Mutating a nanobody against a DUF6455 domain-containing protein

The starting design was a nanobody that lay across a mostly helical face of its target, a DUF6455 domain-containing protein from Alphaproteobacteria. Every structure and binding effect described here was computed, not measured. Residues are numbered sequentially along each chain, not by an antibody scheme.

Target: MQFGAQHWPQTDRVWRQFALMDLVMERMDVDQVLAARKSGGTAMAAARATCLSCPLHRECRSRLAHNCASTHLKQLCPNASFFEDCRRMRPQA

Starting nanobody: QLQLVESGGGLVQAGGSMRLSCAASRNINIGMVGWHRQAPGKQRELVAKIGLGSTLSADSVKGRFTISRDNTKNTVYLQMNSLKVEDTAVYYCAAFDLDGWKTYWGQGTQVTVSS

In the nanobody's CDR2 loop, Leu52, Gly53 and Ser54 made backbone hydrogen bonds to target Glu26, while Lys49 formed a salt bridge with target Asp22. Met32 of CDR1 and Phe96 of CDR3 covered target Ala19 and Leu23. Further along CDR3, Leu98, Asp99 and Trp101 gathered around target Arg61, and the framework touched target Gln6, Trp8 and Trp15.

The first design carried G51R in CDR2, and the predicted effect was negative. Gly51 had only grazed target Leu23 and Glu26, and with arginine there the nanobody could not be placed reliably. The loop may have had little room for a side chain at this spot.

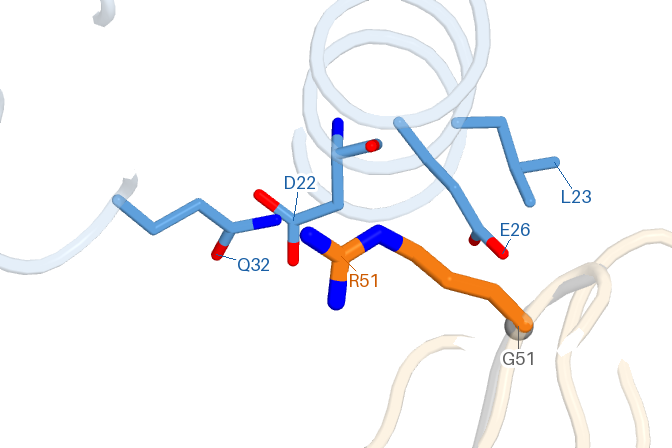
G51R laid onto the earlier pose, with the old residue gray, the new one orange, and target Asp22, Leu23, Glu26 and Gln32 blue. Dashes in these pictures mark polar contacts in a single prediction; the description keeps to bonds found in a majority of the models.

Pairing S54R with W101F left predicted binding about the same. Arg54 gave up serine's side-chain hydrogen bond to target Glu26 but reached target Asp29 for a salt bridge. In CDR3, Phe101 kept tryptophan's contacts with target Arg16, Leu20 and Arg61, and exchanged Gln17 for His57. The starting design remained the running best.

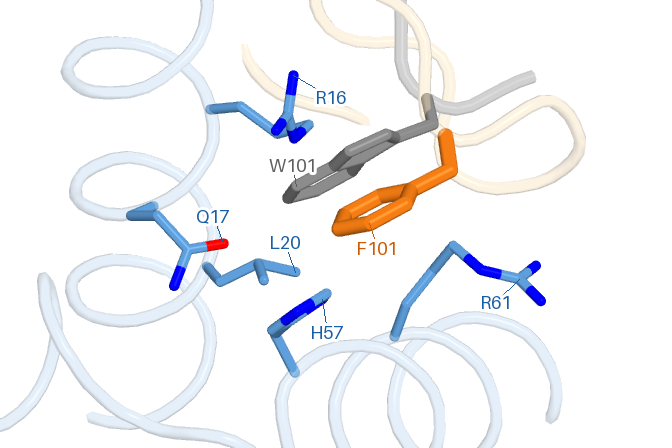
W101F among target Arg16, Gln17, Leu20, His57 and Arg61.

The design with S54R alone was predicted to bind more tightly. Arg54 kept the backbone hydrogen bond to target Glu26, paired with target Asp29 and hydrogen-bonded to the backbone of target Val30, which apparently outweighed the nearby positive charge of target Arg88. The pose shifted, bringing binder Leu52 against target Arg27 and binder Ala94 against target Trp8. This became the running best, and suggested that W101F had cancelled the gain in the previous design.

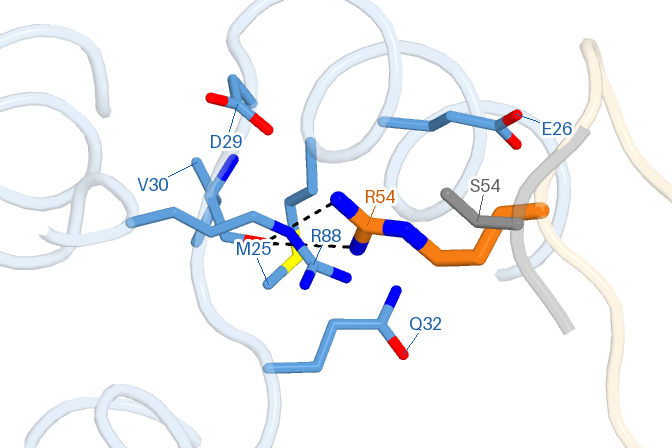
S54R near target Glu26, Asp29, Val30 and Arg88.

Adding G53R and D99A was roughly neutral in the calculation. Arg53 made only the backbone hydrogen bond to target Glu26 that glycine had made, while Ala99 lost the bond to target Arg61. The nanobody moved, and its Leu52 came away from target Leu23 and Arg27. The contacts did not explain why these losses cost so little, and neither mutation was kept.

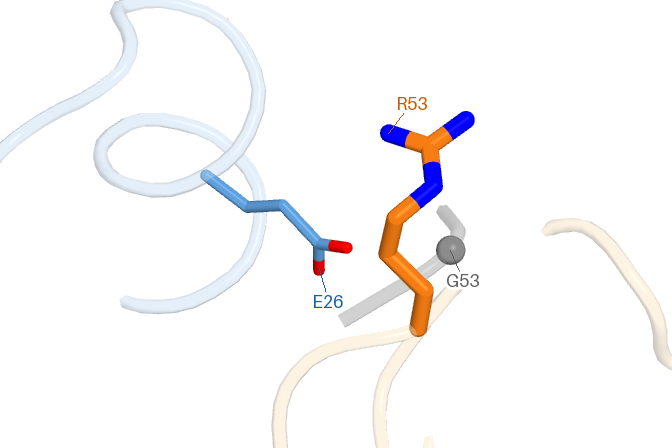
G53R beside target Glu26.

R54W was strongly disfavored by the calculation, which found no dependable placement for it. Tryptophan could not replace arginine's salt bridge with target Asp29, and its broad, rigid ring probably fitted poorly in this charged patch.

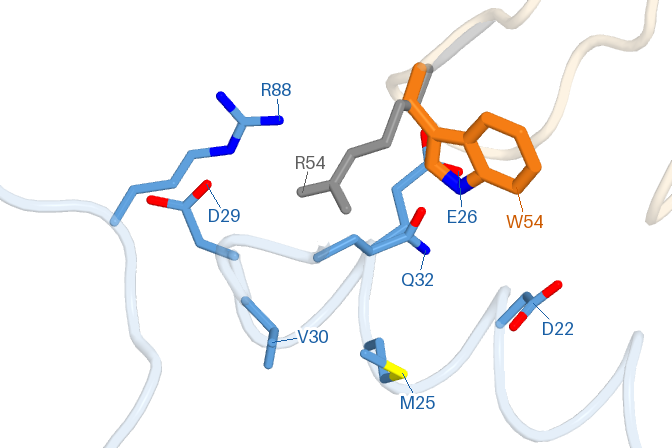
R54W overlaid on the earlier pose, near target Glu26, Asp29, Val30 and Arg88.

L52S was predicted to destabilize the complex. Leu52 had rested against target Leu23, Glu26 and Arg27. Serine kept the backbone hydrogen bond to Glu26 and added another hydrogen bond to it, but the packing disappeared and the pose shifted. Covering the target's leucine and the carbon stretches of its charged neighbors seemed to be worth more than an extra polar contact.

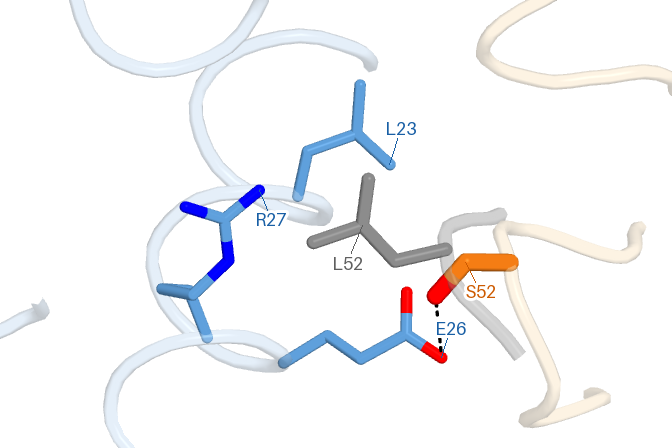
L52S against target Leu23, Glu26 and Arg27.

The next design combined R54D, A94Y and T103H, and the predicted effect was strongly positive. Asp54 gave up the salt bridge with target Asp29 and sat near the like charge of target Glu26, but turned target Arg88 from a repulsive neighbor into a salt-bridge partner. In CDR3, where Thr103 had hardly reached the target, His103 hydrogen-bonded to target Asp12 and lay against Trp15 and Arg16. Binder Tyr94 lost alanine's contact with target Trp8 and only brushed Trp15, Arg16 and Ala19.

In the shifted pose, framework His36 and Trp105 also met target Trp15. The gain could not be assigned to any one mutation, and all three were carried forward in the new running best.

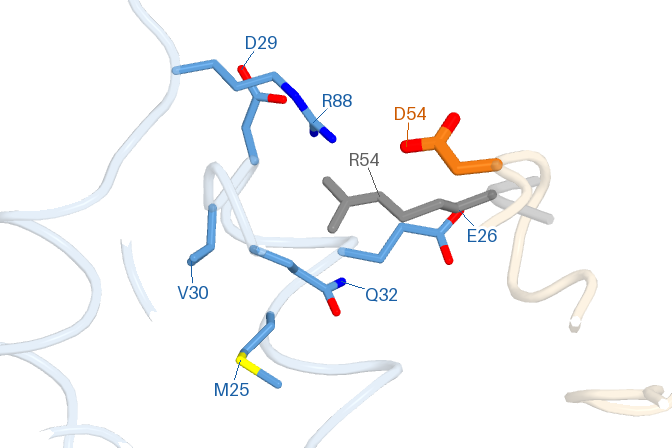
R54D with target Glu26, Asp29, Val30 and Arg88.

With F96R and L98F in CDR3, the nanobody was predicted to bind far more weakly, and its position became uncertain. Phe96 had covered target Arg16, Ala19, Leu20 and Leu23, while Leu98 had touched target Leu23, Arg61, Leu64 and Ala65. A positive charge on this largely nonpolar patch, flanked by arginines, was a plausible cause, though the larger ring at 98 may also have crowded it.

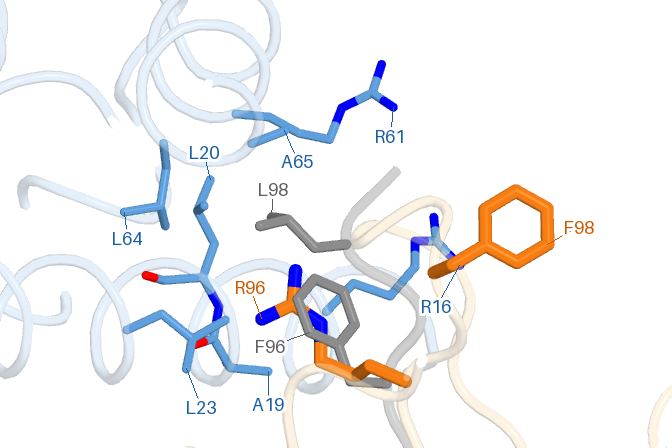
F96R and L98F laid onto the earlier pose, with target Arg16, Leu20, Leu23, Arg61 and Leu64.

The calculation also heavily disfavored K49R with G53P, leaving no trustworthy arrangement to inspect. Proline lacks a backbone NH and restricts loop shape, so it may have broken binder Gly53's hydrogen bond to target Glu26. Arginine preserved the charge that paired binder Lys49 with target Asp22, but its own effect was not isolated.

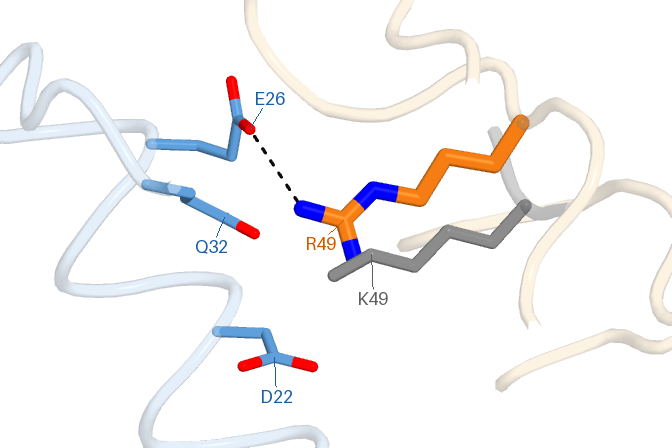
K49R near target Asp22, Glu26 and Gln32.

G31E, L52R and W101F together had a negative predicted effect. In CDR1, Glu31 made fuller contact with target Leu23 than glycine had. However, Arg52 retained only the backbone hydrogen bond to target Glu26, and Phe101 lost tryptophan's contact with target His57. The missing packing at binder position 52 echoed L52S, although the other mutations could have contributed.

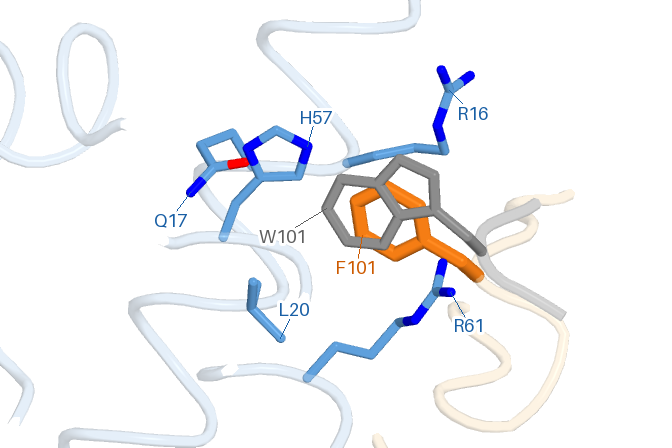
W101F beside target Arg16, Leu20, His57 and Arg61.

Combining G31E and W101F with G51V was predicted to destabilize the complex severely. No reliable pose emerged, so the new contacts were unknown. Comparison with the previous design cast suspicion on the branched valine, which might have crowded CDR2 where glycine had skimmed target Leu23 and Glu26.

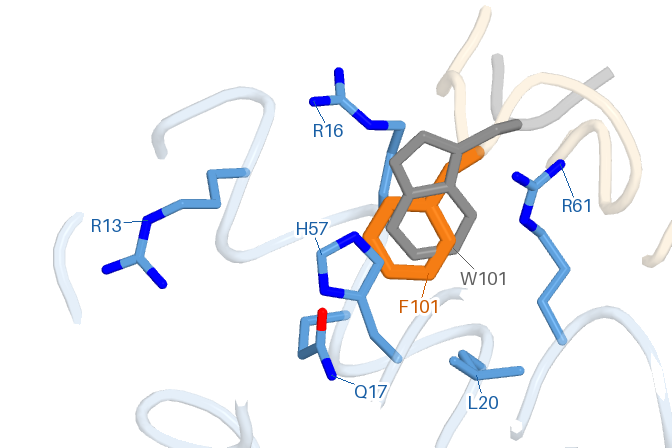
W101F superimposed on the earlier pose, with target Arg13, Arg16, Leu20, His57 and Arg61.

For G51V with D54R, the predicted effect was strongly negative. Val51 pressed against target Asp22, Leu23 and Glu26, and binder residues 52, 53 and 54 all lost their backbone hydrogen bonds to Glu26. Arg54 formed a salt bridge with that glutamate, but faced target Arg88 with a like charge. Valine may have wedged the loop away, since arginine at 54 had earlier been compatible with those backbone bonds.

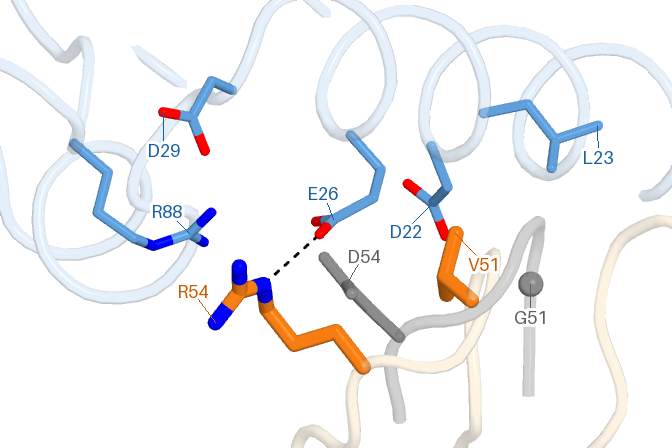
G51V and D54R with target Asp22, Leu23, Glu26, Asp29 and Arg88.

A design carrying L52D and D54E was predicted to bind much more weakly and could not be positioned with confidence. Aspartate replaced the leucine that had covered target Leu23, and added negative charge near target Glu26. The longer Glu54 may also have disturbed the pairing with target Arg88.

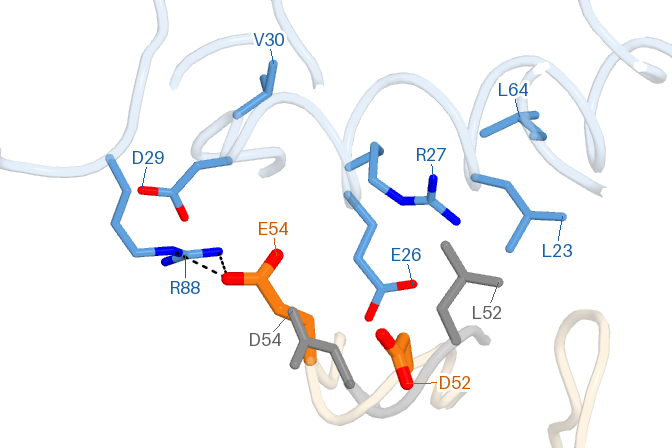
L52D and D54E near target Leu23, Glu26, Arg27, Asp29 and Arg88.

D99E with W101Y was predicted to stabilize the complex. Glu99 kept the backbone hydrogen bond to target Arg61 and now reached target Ala65. Tyr101 lost tryptophan's contact with target Leu20 but stayed against Arg16, His57 and Arg61, adding a hydrogen bond to target Gln17 and a backbone one to Arg16. A ring bearing a hydroxyl plausibly suited this partly polar site. Framework Gln43 also gained a hydrogen bond to the backbone of target Met1. Both mutations entered the running best, their separate shares unknown.

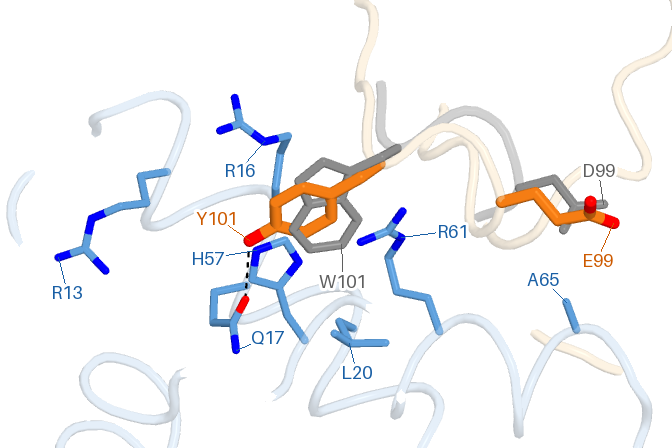
D99E and W101Y among target Arg16, Gln17, His57, Arg61 and Ala65.

E99M had a large negative predicted effect and left the pose unresolved. Losing an acidic side chain near target Arg61 might have mattered, but Glu99 had shown no salt bridge, and alanine had been tolerated here in an earlier double mutant. The contacts did not account for so large a drop.

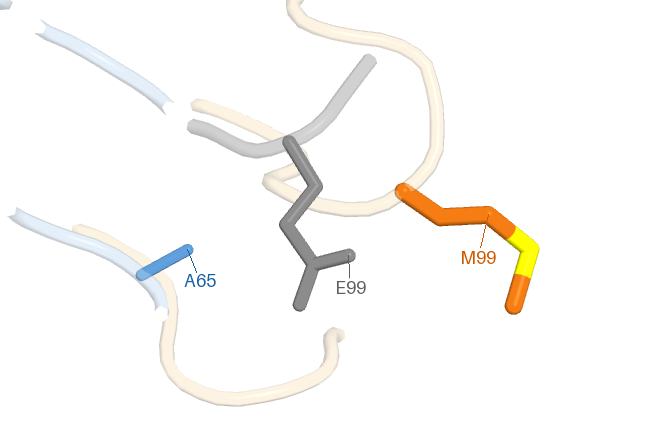
E99M laid onto the earlier pose beside target Ala65.

K49R, F96I and Y101H together were sharply disfavored by the calculation, with no convincing fit to the target. Ile96 removed the ring covering target Ala19, Leu20 and Leu23, and the shorter His101 may have failed to reach target Gln17. Arg49 could also have altered the salt bridge with target Asp22, so no single cause could be identified.

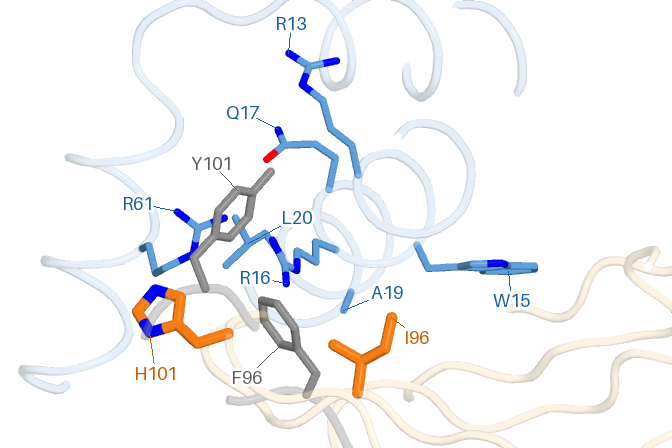
F96I and Y101H with target Arg16, Gln17, Ala19, Leu20 and Arg61.

The best design overall differed from the start by S54D, A94Y, D99E, W101Y and T103H. It was predicted to bind far more tightly than the starting nanobody, and its interface was modelled with confidence.

Final nanobody: QLQLVESGGGLVQAGGSMRLSCAASRNINIGMVGWHRQAPGKQRELVAKIGLGDTLSADSVKGRFTISRDNTKNTVYLQMNSLKVEDTAVYYCYAFDLEGYKHYWGQGTQVTVSS

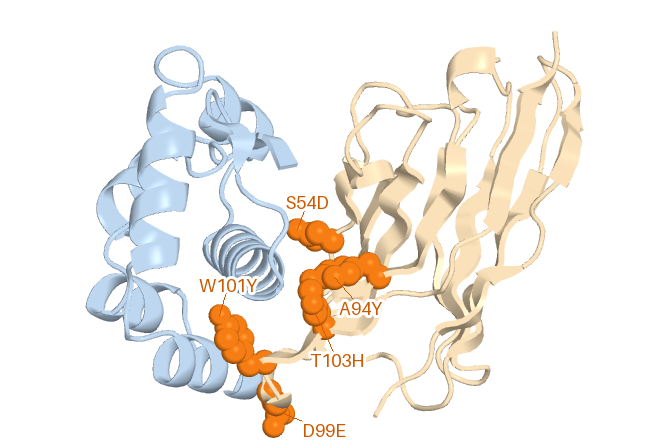
The whole final complex, with the target pale blue, the binder pale orange and the side chains that differ from the start as orange spheres.

Against this target, the predictions favored a CDR2 whose backbone at 52 to 54 held target Glu26, with glycine at 51, a nonpolar leucine at 52 and Lys49 paired with target Asp22. Binder position 54 accommodated arginine or aspartate in different settings. The best design had aspartate, although its salt bridge with target Arg88 was absent from the final model.

In CDR3, the predictions favored hydrophobic Phe96 and Leu98 over the target patch around Leu20, Leu23 and Leu64, with acidic Glu99 and the polar aromatic Tyr101 by target Arg61. They also favored the combination in which binder His103 hydrogen-bonded to target Asp12 and joined binder His36, Tyr94 and Trp105 around target Trp15. The binder changes they argued against were bulky side chains at 51, polar or charged ones at 52, tryptophan at 54 and methionine at 99. Proline at 53, arginine at 49 and replacements for Phe96 or Leu98 also looked risky, though these were tested only alongside other mutations.